# Fitting a nanobody to a cold-shock domain protein

The target is a cold-shock domain (CSD) protein from Actinomycetes. The site spans several strands and adjoining loops, mixing aromatic and charged side chains.

Target sequence: MVPATVYRWKPTNGTGVIRTDDGTYVWFHVSDLDGLRYADVHEGLPVEVVIDWTPQDKFECRAEHVRPPSPLSAP

Starting nanobody: EVQLVESGGGLVQPGRSLTLSCAASGFTYSPDRMGWYRQAPGKQRELVAAIDDLEIKYADSVKGRFTISRDNAKNSIYLQMNSLRPEDTALYYCAAYDLGTDWKLYWGQGTQVTVSS

In silico complex, binder last:
């Protein structure tokens, strides 16, 4: 898992782009959400991502899992 | 029509320097991220360096030797390659993400860098 932020989000298509803290752009589909509700997804949402480096048609990688950040400081 | 045009490749001796250039045109908005990738024969294409508004990223194999820079006014990026080694021999591609409308990674045609005695 790597720390990241939702960079682009298209709720009509259920697709988005995540930017990792180190500058990797990762495509995702709502089916990749794991522990996140669809309604809570927005640009700027902090997440953690497992990257599948298999090239996609338009992207160099895809999210295998998109999860809430580690609950290190969460109540 | 989106175009990425690389230049600056060539044949150089080990230890020498080259500067690669990539000019981007045809984007409605400036690309979100631009970068350099390379592919040697029989190997997978690998990221060399990338730049966006927040970060610059380098492959471990080139840190300290290569420097990426960007001129936003010209929609261009550059790769200064110092202390070149034979293992840097590859076809170098410019790439750019357009994440404003198309959500697409665009590629240039590539420029050959050959480091050989």
């Amino acid at each position: 898992m790597v720390p990241a932020t939702v960079y682009r989000w298209k709720p009509t298509n259920g697709t988005g782009v995540i930017r990792t803290d180190d500058g990797t752009y990762v495509w995702f589909h709502v089916s990749d959400l794991d522990g996140l509700r669809y309604a809570d997804v927005h640009e700027g949402l902090p997440v953690e991502v497992v990257i599948d480096w298999t090239p996609q048609d338009k992207f160099e990688c895809r999210a295998e899992h998109v999860r809430p950040p580690s609950p290190l400081s969460a109540p | 029509e989106v175009q990425l045009v690389e230049s600056g490749g060539g044949l150089v001796q080990p230890g020498r320097s080259l500067t690669l250039s990539c000019a981007a045109s045809g984007f409605t908005y400036s690309p979100d991220r631009m970068g350099w990738y390379r592919q040697a024969p029989g190997k997978q294409r690998e990221l060399v360096a990338a730049i966006d508004d927040l970060e610059i990223k380098y492959a471990d194999s080139v840190k300290g030797r290569f420097t990426i820079s960007r001129d936003n006014a010209k929609n261009s990026i550059y790769l200064q390659m110092n202390s070149l080694r034979p293992e840097d021999t590859a076809l170098y591609y410019c790439a750019a993400y357009d994440l404003g409308t198309d959500w697409k990674l665009y590629w240039g045609q590539g420029t050959q860098v050959t480091v050989s005695s």

Numbering runs sequentially along each chain. All structures and outcomes here are computed predictions, unconfirmed by experiment. Each trial changes the template, the best nanobody so far.

## The binding loops and their partners

Q: What comes of changing leucine 54 to glutamine and tyrosine 97 to valine?

A: The modelled interface deteriorates. In the template, CDR2's Leu54 rests against target Arg19, while CDR3's Tyr97 lies on target Tyr25 and Phe59 and hydrogen-bonds to Glu60. Valine lacks both ring and hydroxyl, a plausible cost, but the variant's placement is uncertain.

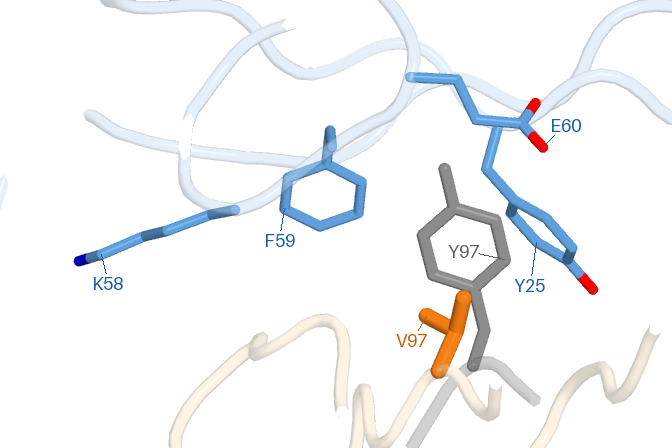
Tyrosine 97 to valine, old side chain gray and new orange, with target Tyr25, Phe59 and Glu60 in blue. Dashes in these pictures mark polar contacts in a single prediction; the description keeps to bonds found in a majority of the models.

Q: How about glutamate 55 to arginine, tyrosine 97 to alanine and leucine 105 to methionine?

A: Binding is predicted to weaken, and no reliable pose emerges. Alanine cannot supply Tyr97's contacts, and position 55, which grazed target Arg19, now carries a charge that may repel it.

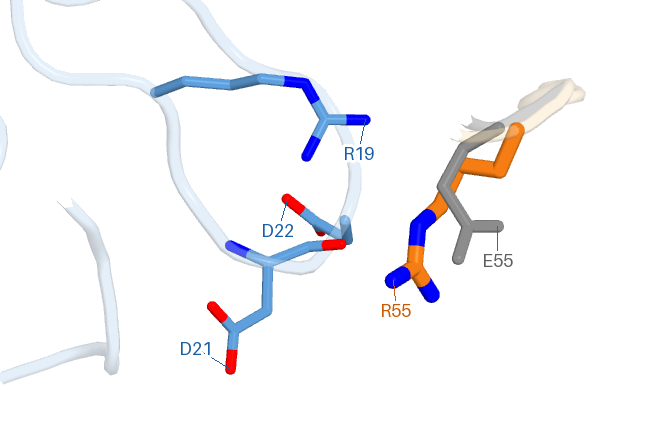
Glutamate 55 to arginine, overlaid on the template's pose near target Arg19 and Asp21.

Q: What if we change aspartate 32 to glutamate, aspartate 52 to lysine and tryptophan 103 to glycine?

A: Predicted binding weakens, with the arrangement unresolved. The template's Asp32 and Asp52 form salt bridges with target Arg8 and Arg19, respectively. Lysine reverses one charge, while glycine removes a ring spread across the target's strands.

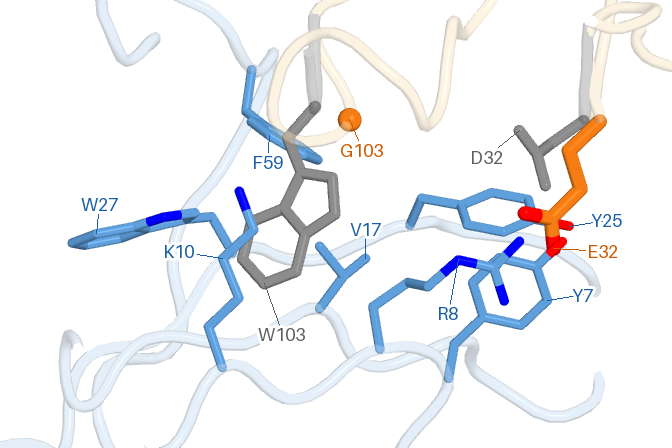
Tryptophan 103 to glycine and aspartate 32 to glutamate, overlaid on the template's pose near target Tyr7, Arg8 and Val17.

## CDR3 and its neighbours

Q: What does lysine 104 to arginine do alone?

A: It is predicted to strengthen binding greatly, and this variant becomes the template. Lysine only brushed target Lys58, whereas arginine packs against it, perhaps helped by its broad, flat guanidinium group. Binder Lys57 also gains packing and a backbone hydrogen bond from target Asp22.

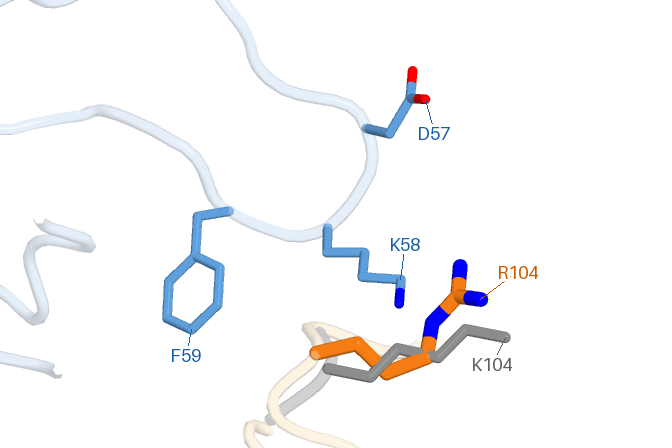
Lysine 104 to arginine beside target Asp57, Lys58 and Phe59.

Q: And glutamate 55 to glutamine with tryptophan 103 to phenylalanine?

A: The modelled interface deteriorates sharply. In this template, Glu55 pairs with target Arg19, and Trp103 covers target Arg8, Lys10, Thr15, Gly16, Val17 and Phe59. Lost charge or a smaller ring could matter, though the new contacts are uncertain.

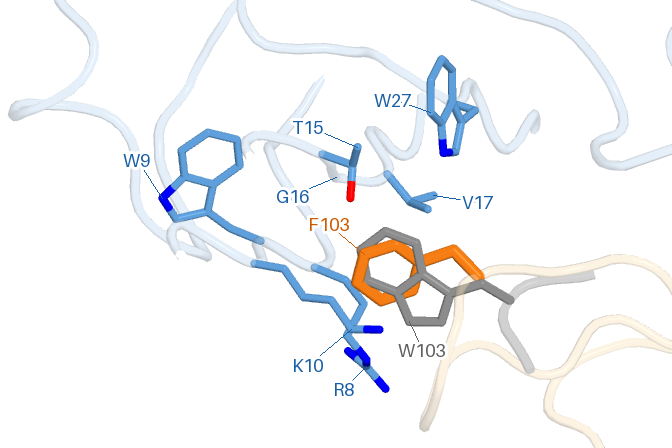
Tryptophan 103 to phenylalanine near target Arg8, Lys10 and Val17.

Q: What follows from aspartate 32 to glutamate, aspartate 102 to glutamate and leucine 105 to isoleucine?

A: Predicted binding weakens greatly, leaving no dependable pose. Asp102 had no stable partner, but Asp32 engaged target Tyr7 and Arg8, and Leu105 lay against target Glu60. Every charge is preserved, suggesting that length or branching matters.

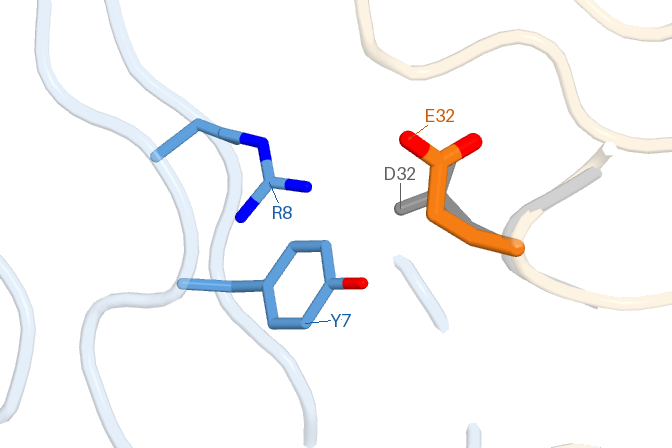
Aspartate 32 to glutamate, overlaid on the template's pose beside target Tyr7 and Arg8.

Q: How do arginine 33 to tryptophan and tyrosine 97 to phenylalanine fare?

A: The modelled interface deteriorates badly. Both original side chains made polar contacts with target Glu60, using a charge and a hydroxyl that the replacements lack. This may explain the loss, but the variant cannot be placed reliably.

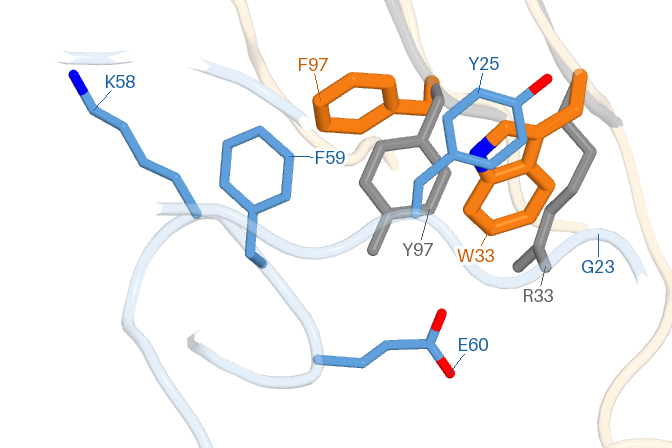
Arginine 33 to tryptophan and tyrosine 97 to phenylalanine, overlaid on the template's pose near target Tyr25 and Glu60.

Q: What about leucine 105 to glutamine by itself?

A: This is predicted to weaken binding severely. Leucine touched target Glu60 and shared a backbone-to-backbone hydrogen bond with target Lys58. A polar side chain may support that arrangement poorly, although the new geometry is unclear.

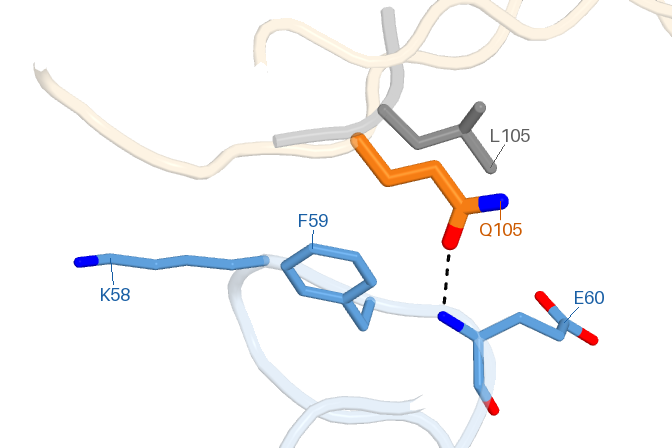
Leucine 105 to glutamine beside target Lys58, Phe59 and Glu60.

Q: Suppose we change aspartate 32 to glutamine, glutamate 55 to tyrosine and leucine 99 to methionine?

A: The modelled interface deteriorates greatly, and its pose is doubtful. The acids facing target Arg8 and Arg19 disappear. Flexible methionine may also fit less well where leucine nestled among target Tyr7, Val17, Tyr25 and Phe59.

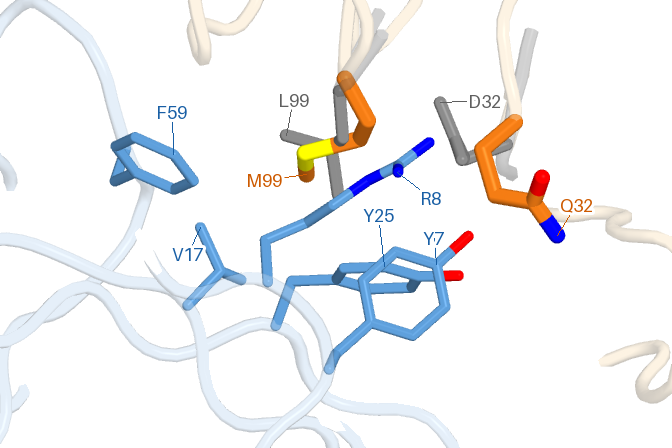
Leucine 99 to methionine and aspartate 32 to glutamine near target Tyr7, Arg8 and Tyr25.

Q: What happens with leucine 54 to threonine, tyrosine 97 to threonine and tryptophan 103 to serine?

A: Much weaker binding is predicted, without a trustworthy pose. Small polar side chains probably cannot cover the surface occupied by the aromatic rings, both of which reached target Phe59.

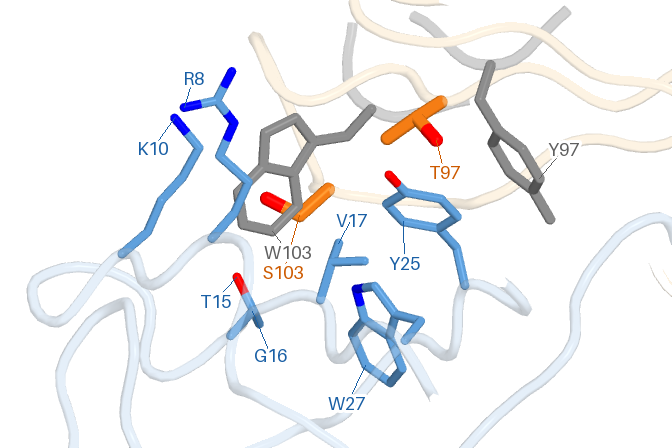
Tryptophan 103 to serine and tyrosine 97 to threonine near target Val17, Tyr25 and Trp27.

## CDR2 and the target's strands

Q: Where do leucine 54 to glutamate and glutamate 55 to glycine take us?

A: The modelled interface improves, and both changes enter the template. Glu54 lies against target Arg19 as leucine did, while Gly55 gives up the salt bridge to it. Binder Lys57 also loses its hydrogen bond to target Asp22's backbone. These contacts do not explain the gain.

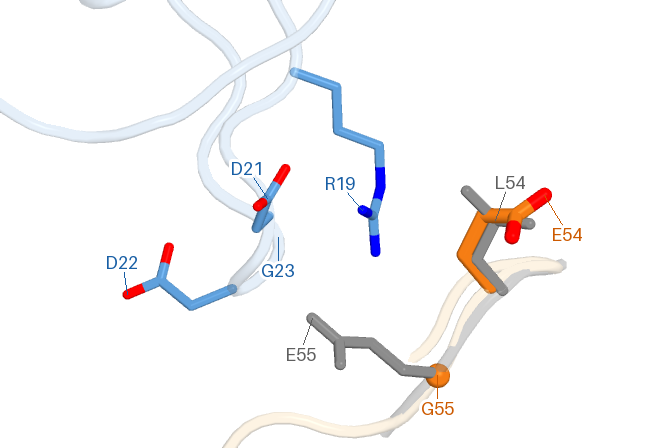
Glutamate 55 to glycine and leucine 54 to glutamate near target Arg19 and Asp22.

Q: What of lysine 57 to threonine with leucine 99 to aspartate?

A: Together they are predicted to weaken binding sharply. Lys57 made a salt bridge to target Asp22 and a hydrogen bond to Thr24. Losing that charge, or burying an acid in Leu99's hydrophobic surroundings, could be costly, though no firm pose shows this.

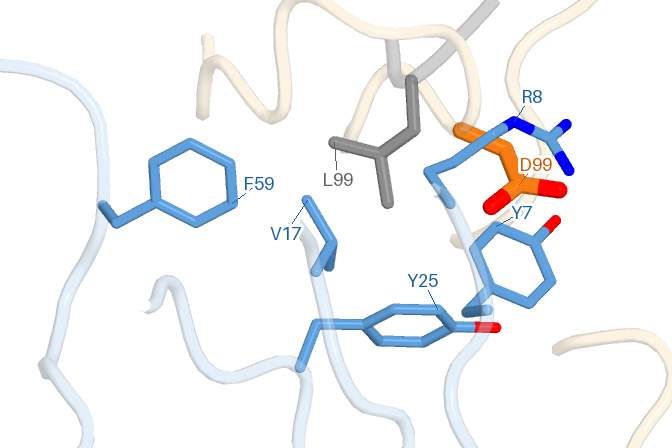
Leucine 99 to aspartate, overlaid on the template's pose among target Tyr7, Val17, Tyr25 and Phe59.

Q: How does tryptophan 103 to leucine do alone?

A: The modelled interface deteriorates greatly. Leucine reaches most of the same target residues, exchanging Trp9 for Trp27. Binder Thr101 gains a backbone hydrogen bond to target Lys10, while binder Leu105 loses its packing against target Glu60. Tryptophan's broad ring probably fills this surface more completely.

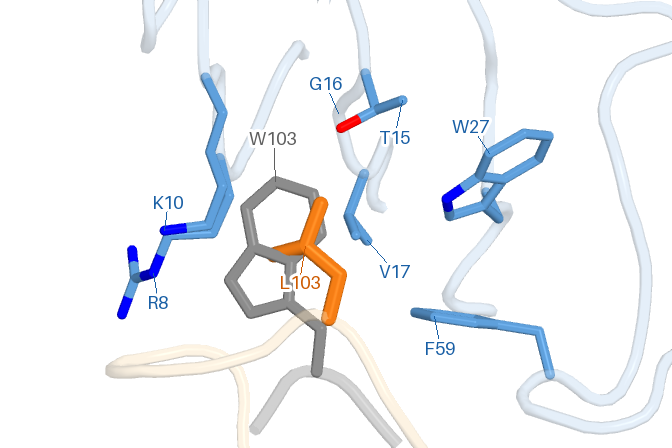
Tryptophan 103 to leucine near target Lys10, Val17, Trp27 and Phe59.

Q: And aspartate 32 to isoleucine with glycine 55 to tyrosine?

A: Predicted binding weakens greatly. Ile32 loses the contacts with target Tyr7 and Arg8, while Tyr55 settles against target Arg19, Asp22 and Gly23. Among other shifts, Arg19's salt bridge passes from binder Asp52 to Glu54. The added packing apparently cannot offset the losses.

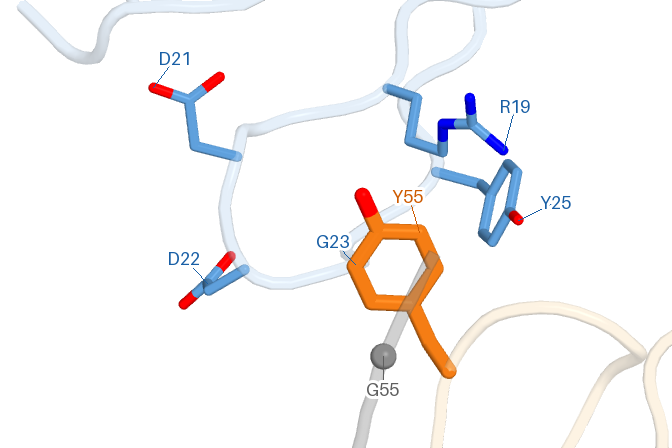
Glycine 55 to tyrosine beside target Arg19, Asp22 and Gly23.

## Around the target's acidic loops and Arg8

Q: What results from glutamate 54 to glutamine and lysine 57 to histidine?

A: The modelled interface deteriorates. Gln54 retains the packing against target Arg19. His57 touches target Asp22 and bonds to its backbone, but loses lysine's salt bridge and hydrogen bond to target Thr24, the likelier cause.

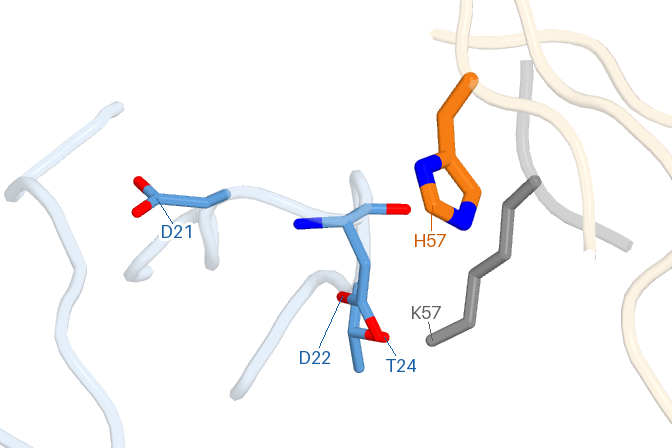
Lysine 57 to histidine near target Asp21, Asp22 and Thr24.

Q: What if we change arginine 33 to glutamine, glutamate 54 to leucine and glycine 100 to histidine?

A: This is predicted to strengthen binding, and the template takes all three. Gln33 keeps its contacts with target Gly23 and Tyr25 but loses the Glu60 salt bridge. Leu54 still meets target Arg19. Where glycine had no lasting contact, His100 hydrogen-bonds to target Arg8, a possible benefit that this trial does not isolate.

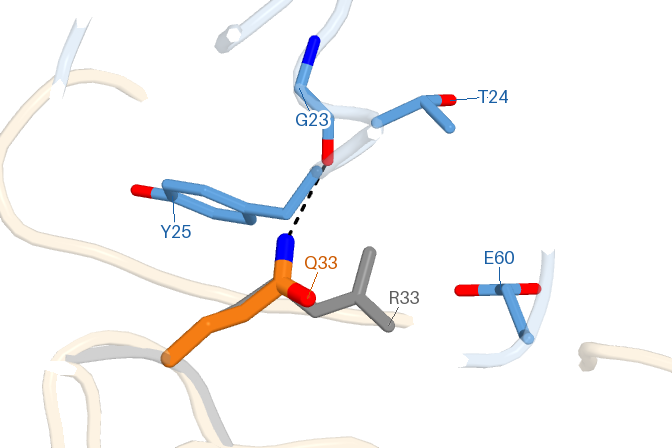
Arginine 33 to glutamine near target Gly23, Tyr25 and Glu60.

Q: How about lysine 57 to glutamate with leucine 105 to valine?

A: The modelled interface deteriorates severely, leaving the placement uncertain. Glutamate may repel target Asp22, lysine's former partner, and beta-branched valine could disturb the backbone bond to target Lys58.

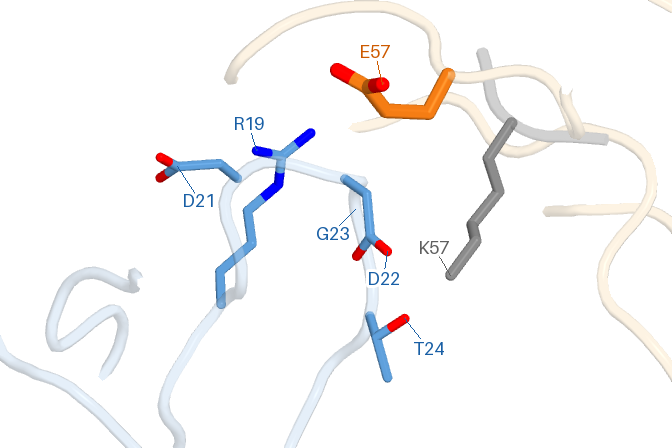
Lysine 57 to glutamate, overlaid on the template's pose near target Asp22 and Thr24.

Q: What do lysine 57 to arginine, histidine 100 to tyrosine and tryptophan 103 to phenylalanine bring?

A: Binding is predicted to weaken greatly. Arg57 keeps the bond to target Thr24 but loses the Asp22 salt bridge, and Tyr100 merely skims target Arg8. Phe103 meets much of tryptophan's patch with a smaller ring. Each could contribute.

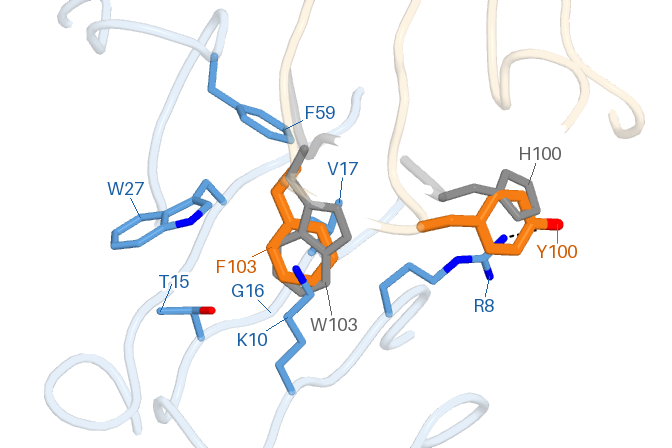
Tryptophan 103 to phenylalanine and histidine 100 to tyrosine near target Arg8, Lys10 and Trp27.

## The whole interface

The best design carries Gln33, Gly55, His100 and Arg104, and is predicted to bind far more strongly than the start, in a confidently modelled pose.

Final nanobody: EVQLVESGGGLVQPGRSLTLSCAASGFTYSPDQMGWYRQAPGKQRELVAAIDDLGIKYADSVKGRFTISRDNAKNSIYLQMNSLRPEDTALYYCAAYDLHTDWRLYWGQGTQVTVSS

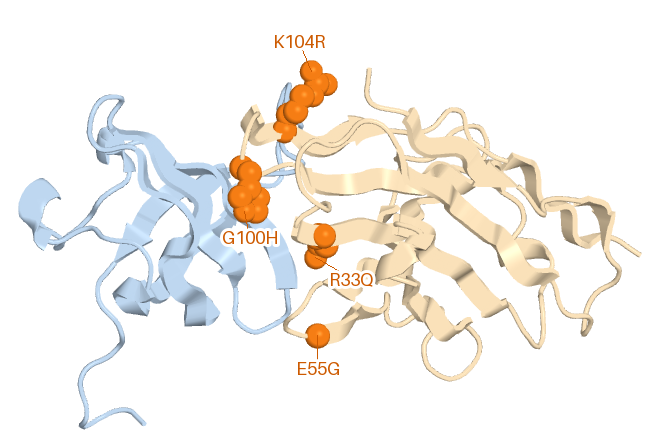
The final complex, target pale blue and binder pale orange, with side chains that differ from the start as orange spheres.

The predictions favor a hydrophobic CDR3 core: Trp103 across the target's strands, Leu99 among its aromatic residues, and Tyr97 against target Tyr25 and Phe59. Arg104 and Leu105 suit the loop around target Lys58. The preferences at 103, 104 and 105 are the best supported, since single changes isolate them.

Around this core, the favored design pairs binder Asp32 with target Arg8, binder Asp52 with target Arg19, and binder Lys57 with target Asp22. The binder's Gln33, His100 and framework Tyr37 add hydrogen bonds, although Tyr37 is never varied. Position 54 accepts leucine or glutamate, and salt bridges from 33 and 55 appear dispensable.

The predictions disfavor shrinking Trp103 or putting glutamine at 105. On the less direct evidence of combined changes, they also argue against replacing Asp32, Lys57 or Tyr97, reversing the charge at 52, or placing an acid at 99.